# Substitutions in an antibody Fv modelled against NapD

Target, the bacterial chaperone NapD: MNISSIVVKTRPEHLDAVKASLAGVDLCDLHFSDELGRIVVTVEGTDDADETAKLKIIQALPHVIGADFSYTYSGDEQE

Starting Fv, numbered sequentially along each chain: VH: QVQLVQSGAEVKKPGASVKVSCKASGYTFTKHNMHWVRQAPGQRLEWMGDINPELGMTGYNQKFKGRVTITRDTSASTAYMELSSLRSEDTAVYYCARLKRFGLASWGQGTLVTVSS VL: DIVMTQSPLSLPVTPGEPASISCRSRQSVTSKGGMNFLAWYLQKPGQSPQLLIYKGSNRASGVPDRFSGSGSGTDFTLKISRVEAEDVGVYYCFQTRKKPYTFGGGTKLEIK

Co-folded model of the target and the binder:
């Protein structure tokens, strides 16, 4: 099982609505948001394709301006 | 080799501000959040906040909200933590630490900040 | 805030004997997919903390295999199979499930 972080962008007035929608996304956990409408979530998936499918679901949610992987949790300790 | 090198010890009076730097090397600075953790004498470690260096996005412990500002300079691979309105209970060693794979895998050497009249 | 409680607070151990340290959280630090957002650190006297265990049970690079972590949900354990003199210091658990991230109160391991 892999885990990646995603930064989701929305307008500040839609922040709560987008957070509610994100709570319904499978294996997606909300971690943090700011007043600028940026939301940090993690998604867990079986492989890169599964995580990418979850990213696309998030990108399609109402009021989501954008969503992209942030690699802050995905760094590898291996050489 | 990952290294986090912090600025030197500081002595401050109550009401002042302090800004501690943390220069990173040995990894891609923008790929890992930098965290700030402090430890008062004889006390547990206490998380202060973090920054996503690529985006500048920060998260703060509400205990410090309004007094702590975390920033970075990506061209210098350096993170900063500024604590304002210092009080004697802010006397502590301040650490920067790099998050990797759900752990603070690399730590700076620590910066002692002493707040006294 | 997720309160993290460690026990014991002080742990005197005879060299060569095992040690066990408990960490309990007020809320689950395990994700929907079963990932444990729980790490263990050792702070040796006068030093910065060092990562021992991440994801509840994975040893960090360079950490001897006498250290092992286990648990899930709200209950986690760090075990040292045979304590050595270099293991003295304060052990902290740390959760990154939910901000603000929080440490346990620490367990001071001492040689008898």

All structures and binding effects here were predicted by a model, and none was measured experimentally.

## CDR-L1 and CDR-H2

Round 1, light-chain S31->H + Y101->R, was dropped because it was predicted to bind worse than the starting design. Light-chain S31 had hydrogen-bonded to target E44, and light-chain Y101 to target Y73. The variant could not be placed reliably on NapD, so its contacts were unknown and neither substitution could be blamed alone. The starting design remained the current lead.

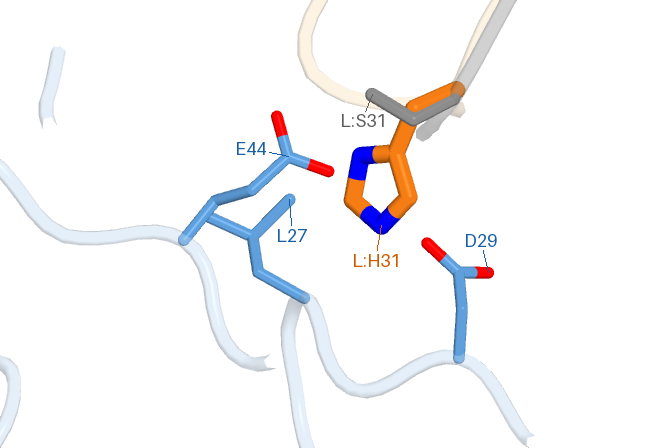
Light-chain S31->H is overlaid on the earlier pose near target L27, D29 and E44, with the old side chain gray, the new one orange and target residues blue. Dashes in these pictures mark polar contacts in a single prediction; only those that persist from model to model count as bonds in the text.

With heavy-chain G59->V in round 2, the Fv was expected to bind about as before, and the substitution was set aside. The glycine had made no lasting contact, whereas the valine rested against target F32 and the pose shifted. An extra hydrophobic contact with that ring was apparently not enough in itself.

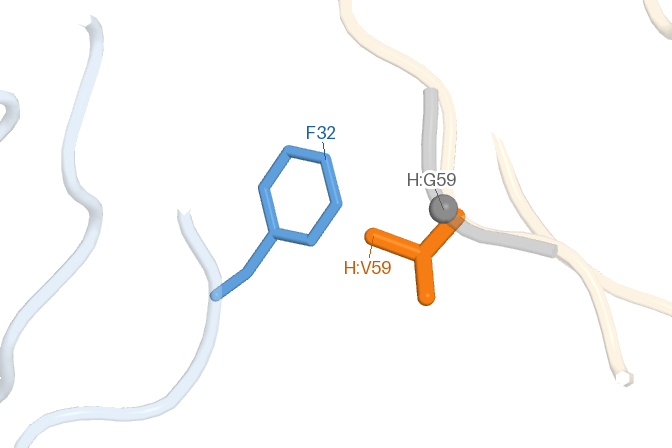
Heavy-chain G59->V is shown beside target F32.

For heavy-chain N52->H in round 3, predicted binding was far up, and this variant became the current lead. The asparagine had only grazed target T72, while the histidine lay against target F32 and V40. Its flat ring probably suited this hydrophobic strand surface better than a small amide. The pose also shifted: heavy-chain D50 met target F32, heavy-chain R101 met target Y73 and light-chain F37 met target E44, while heavy-chain N33 left target T72.

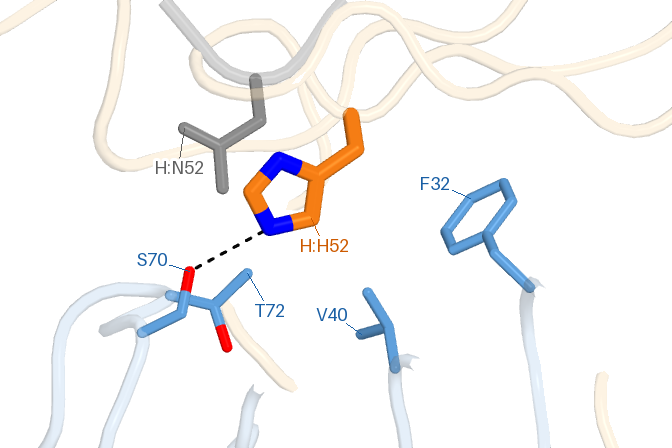
Heavy-chain N52->H is shown with target F32, V40, S70 and T72.

The light-chain S31->I variant of round 4 was discarded, with far worse computed binding. Isoleucine lacks the hydroxyl that had bonded to target E44, and no dependable pose emerged. Together with round 1, this suggested that the position needed a small polar side chain beside that carboxylate.

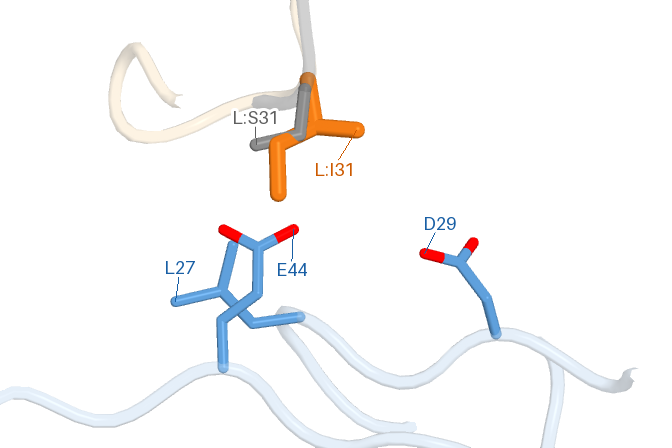
Light-chain S31->I is overlaid on the earlier pose near target L27, D29 and E44.

## The heavy-chain loops

Once heavy-chain D50->E + S106->Y went in for round 5, the Fv was predicted to bind more tightly, and both were carried forward. The longer heavy-chain E50 kept the contact with target F32 and also reached target H31, forming a hydrogen bond. Heavy-chain Y106 leaned on target E77 and hydrogen-bonded to it, where the serine had had no stable partner.

Light-chain K99 also met target H31, while heavy-chain H52 and M57 lost target V40. Greater reach at either substituted position could have explained the gain.

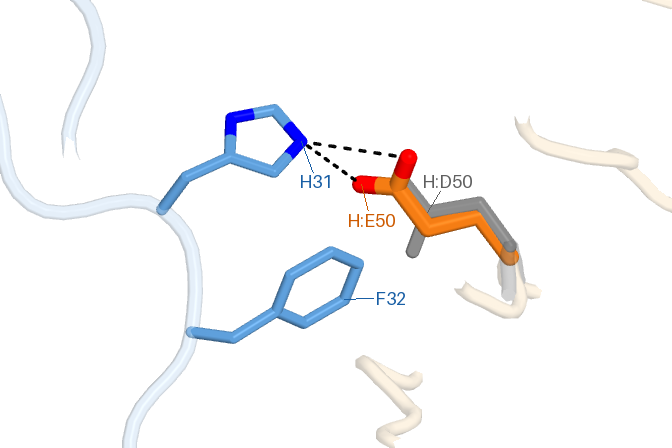
Heavy-chain D50->E is shown with target H31 and F32.

The call for round 6, heavy-chain H32->Y + R101->H, was flat predicted binding, so neither was retained. Heavy-chain Y32 only brushed target T72, D76 and Q78, little more than the unengaged histidine had done. Heavy-chain H101 gave up the arginine's contact with target G75 and found no replacement. Target H31 exchanged heavy-chain E50 and light-chain K99 for heavy-chain F102, and heavy-chain H52 regained target V40, so gains and losses may have cancelled.

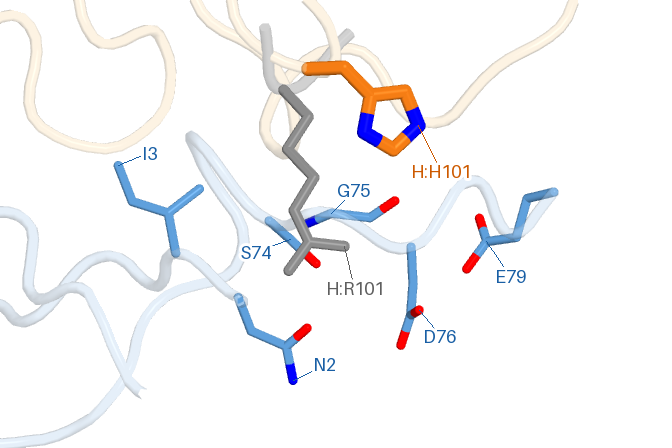
Heavy-chain R101->H is shown with target N2, I3, S74, G75, D76 and E79.

Round 7, heavy-chain L55->S, was dropped for far worse modelled binding. The leucine had sat against target V7, with its backbone hydrogen-bonded to target R38. The serine merely skimmed that arginine, and heavy-chain E50 also lost target H31. Heavy-chain M57 recovered target V40, but this did not compensate. Covering target V7 seemed to require a sizeable nonpolar side chain, which may also have steadied the loop.

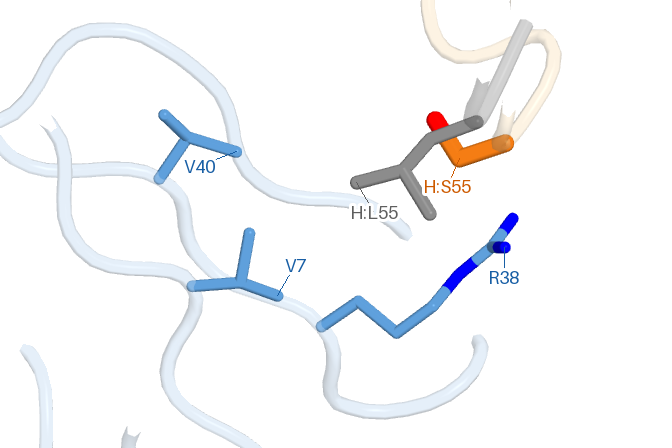
Heavy-chain L55->S is shown with target V7, R38 and V40.

## The light chain and the ends of NapD

With light-chain G33->R + Y54->V + R97->S in round 8, the Fv was predicted to bind far more loosely, and the current lead stood. Light-chain R33 turned the glycine's glancing contacts into packing with target M1, L27 and T46 and a salt bridge to target D50, but it also put a positive charge near target K54.

Light-chain S97 lost the arginine's salt bridge to target D29, and light-chain V54 lost a faint contact with target D76. Charge repulsion and the missing bridge were both plausible costs, which this round could not separate.

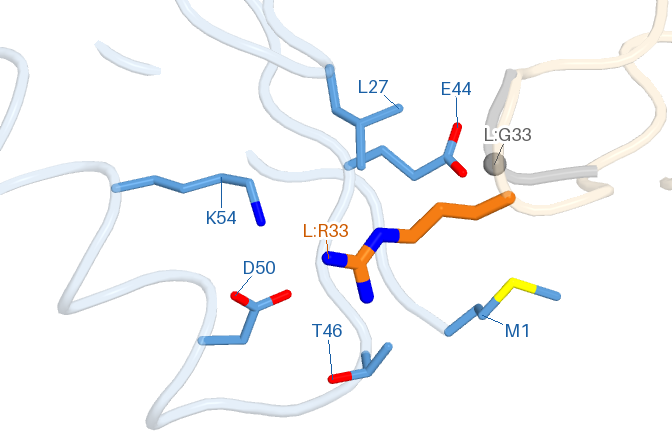
Light-chain G33->R is shown with target M1, L27, E44, T46, D50 and K54.

For light-chain S61->R in round 9, computed binding was level, and the serine stayed. Neither side chain engaged NapD consistently. Adding positive charge in the neighbourhood of the target's acidic C-terminal tail appeared to offer little without a direct partner.

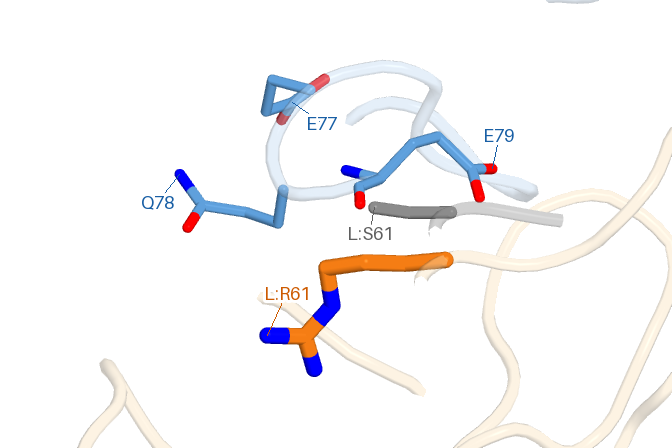
Light-chain S61->R is shown with target E77, Q78 and E79.

Round 10, heavy-chain I51->V + light-chain F37->Y + light-chain S61->A, brought no clear predicted gain or loss and was not carried forward. Light-chain Y37 preserved the ring's contacts with target I3 and E44 and added a hydrogen bond to the latter. Heavy-chain position 51 still only grazed target F32, and light-chain position 61 remained unengaged. Heavy-chain K100 gained a hydrogen bond to the backbone of target E77, and heavy-chain R101 a salt bridge to target D76. These added contacts did not explain the flat result.

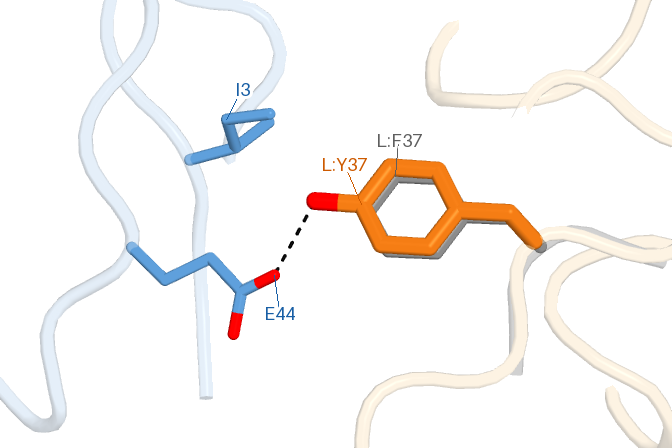
Light-chain F37->Y is shown with target I3 and E44.

After heavy-chain Y106->S + light-chain M35->R in round 11, the Fv was expected to bind much more loosely, and both were rejected. The reversion to serine removed the tyrosine's contacts with target E77. The methionine had spread across target M1, N2, I3 and E44, whereas the arginine engaged only E44, forming a salt bridge.

Light-chain S31 meanwhile lost its hydrogen bond to that glutamate, and heavy-chain E50 lost target H31. The new charge pair may have displaced more useful interactions, although the reversion could also have contributed.

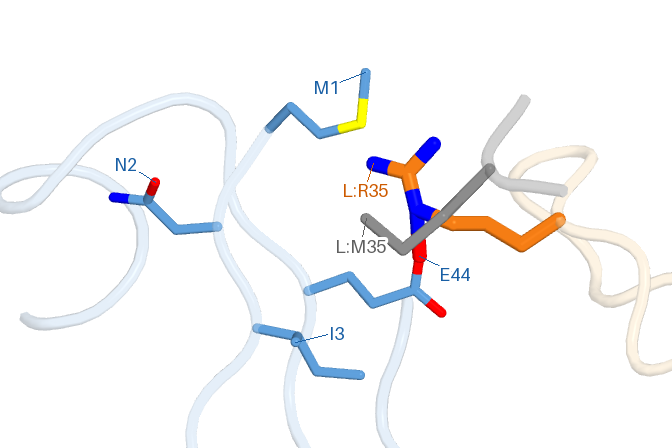
Light-chain M35->R is shown with target M1, N2, I3 and E44.

## CDR-H1, CDR-H3 and the surrounding loops

The call for round 12, heavy-chain N33->D + heavy-chain R101->H + light-chain M35->F, was that predicted binding went up, and all three entered the current lead. Heavy-chain N33 had scarcely reached target H31 and F32. The aspartate hydrogen-bonded to target H31, Y71 and Y73, all able to donate to a carboxylate, and lay against target F32 and Y73. Heavy-chain E50 released target H31.

Heavy-chain H101 went beyond the arginine's contact with target G75 to lie along target S74, G75, E77 and E79. It paired backbone to backbone with target Y73 and hydrogen-bonded to target S74 and the backbone of target E77. The same histidine had found no partner in round 6, so its fit seemed to depend on its neighbours. Light-chain F35 kept target I3 and exchanged the methionine's other contacts for target S74, while light-chain Y54 engaged target E79. No single substitution could take the credit.

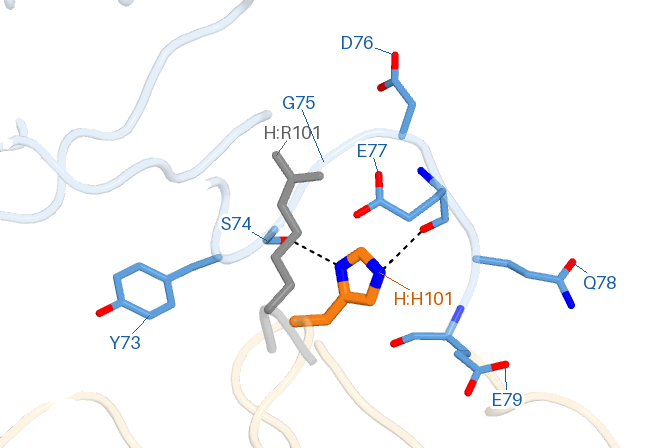
Heavy-chain R101->H is shown with the target stretch from Y73 to E79.

The round 13 variant, heavy-chain K31->Q + light-chain F37->M + light-chain R97->N, was dropped for worse predicted binding. Heavy-chain position 31 remained at the fringe of target Y71, and light-chain M37 still touched target I3. Light-chain N97, however, lost the salt bridge to target D29, echoing round 8. That loss was a likely contributor, though light-chain F35 also moved off target S74 and heavy-chain K100 stopped packing against target E77.

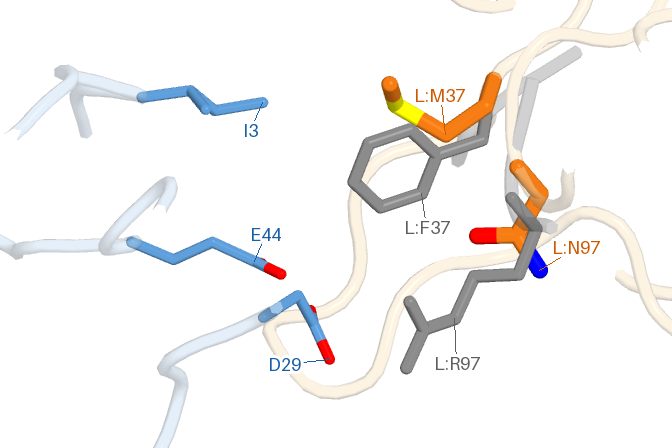
Light-chain F37->M + R97->N is shown with target I3, D29 and E44.

With heavy-chain L55->N + light-chain R97->H in round 14, the modelled Fv bound far more loosely, and neither was kept. The pose was too uncertain to read new contacts. The substitutions removed the leucine that had covered target V7 and the arginine that had paired with target D29. A polar amide and a mostly neutral histidine were probably poor replacements, in keeping with earlier rounds at both positions.

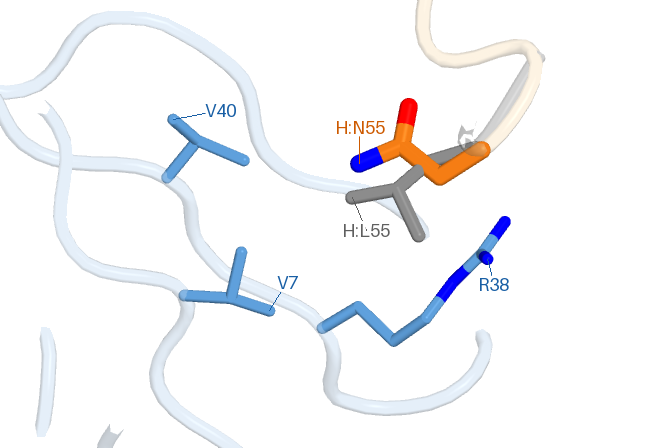
Heavy-chain L55->N is overlaid on the earlier pose near target V7, R38 and V40.

For heavy-chain P53->Y + L99->I in round 15, computed binding was far down, leaving the current lead unchanged. The proline had lightly touched target Y71 and the leucine had rested on target Y73, but neither replacement held a contact. Heavy-chain D33 lost its hydrogen bond to target Y71 and its packing with target Y73, and heavy-chain H52 left target Y71. Removing the rigid proline, or moving the leucine's branch point closer to the backbone, may have disturbed the fit around both target tyrosines.

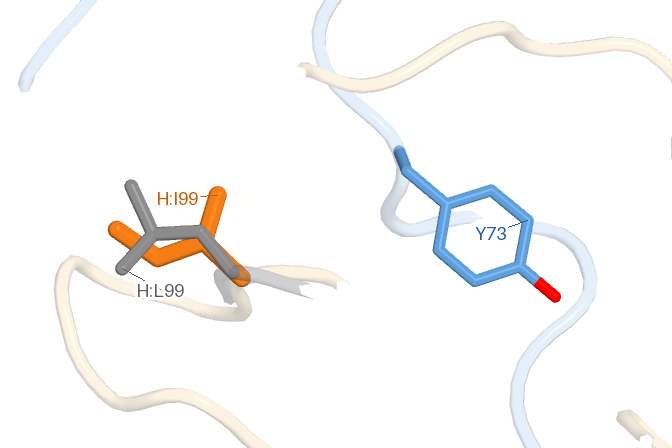
Heavy-chain L99->I is shown beside target Y73.

Round 16, heavy-chain D33->S, was set aside because it was predicted to bind worse. The serine only brushed target T72 and Y73, giving up the hydrogen bonds to target H31, Y71 and Y73. Heavy-chain K100 also lost its salt bridge to target E77. New hydrogen bonds from heavy-chain E50 to target Y73 and heavy-chain H52 to target T72 did not make up the difference. This lone substitution suggested that a short hydroxyl could not replace the carboxylate.

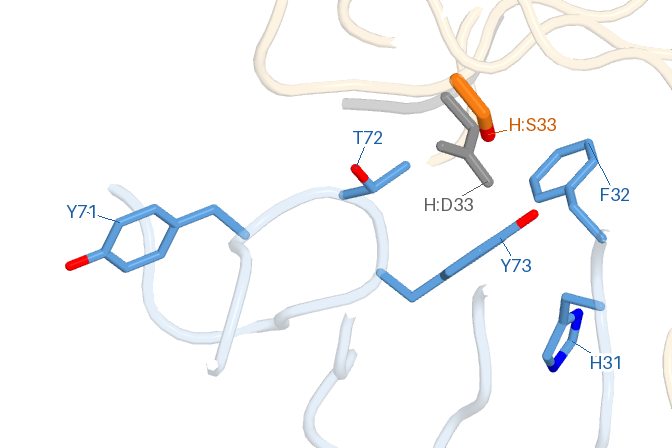
Heavy-chain D33->S is shown with target H31, F32, Y71, T72 and Y73.

## The whole interface

The best design came from round 12. It carried heavy-chain N33->D + D50->E + N52->H + R101->H + S106->Y and light-chain M35->F, had a confidently modelled interface, and was predicted to bind far better than the start.

Final Fv: VH: QVQLVQSGAEVKKPGASVKVSCKASGYTFTKHDMHWVRQAPGQRLEWMGEIHPELGMTGYNQKFKGRVTITRDTSASTAYMELSSLRSEDTAVYYCARLKHFGLAYWGQGTLVTVSS VL: DIVMTQSPLSLPVTPGEPASISCRSRQSVTSKGGFNFLAWYLQKPGQSPQLLIYKGSNRASGVPDRFSGSGSGTDFTLKISRVEAEDVGVYYCFQTRKKPYTFGGGTKLEIK

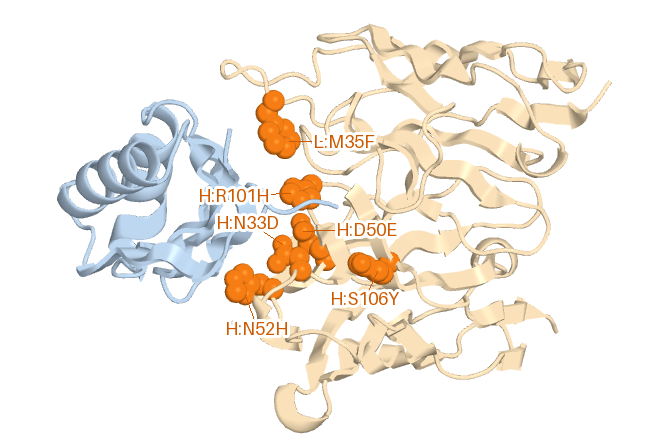
The final complex is shown with NapD pale blue, the Fv pale orange and the side chains that differ from the start as orange spheres.

On NapD's strands, the predictions favored rings and nonpolar bulk: heavy-chain H52 against target F32 and Y71, and heavy-chain L55 over target V7. They also favored a carboxylate at heavy-chain position 33, among target H31, Y71 and Y73, and a small hydroxyl at light-chain position 31, facing target E44. Single substitutions supported each of these preferences.

Less directly, combined substitutions pointed to a positive light-chain R97 for target D29, heavy-chain L99 on target Y73, and a hydrophobic light-chain residue 35 over target I3. Heavy-chain K100 and H101 held the acidic tail in the final model, whereas heavy-chain Y106 was no longer among the main contacts. Heavy-chain M57 and F102 supplied further packing but were never varied.

The predictions argued against enlarging light-chain S31, making heavy-chain L55 polar or replacing heavy-chain D33 with serine, and every variant lacking light-chain R97 fared worse. No variant that introduced an arginine improved predicted binding, even when it formed a salt bridge. The models favored preserving the close packing and hydrogen bonds at these positions over simply adding positive charge against an acidic target.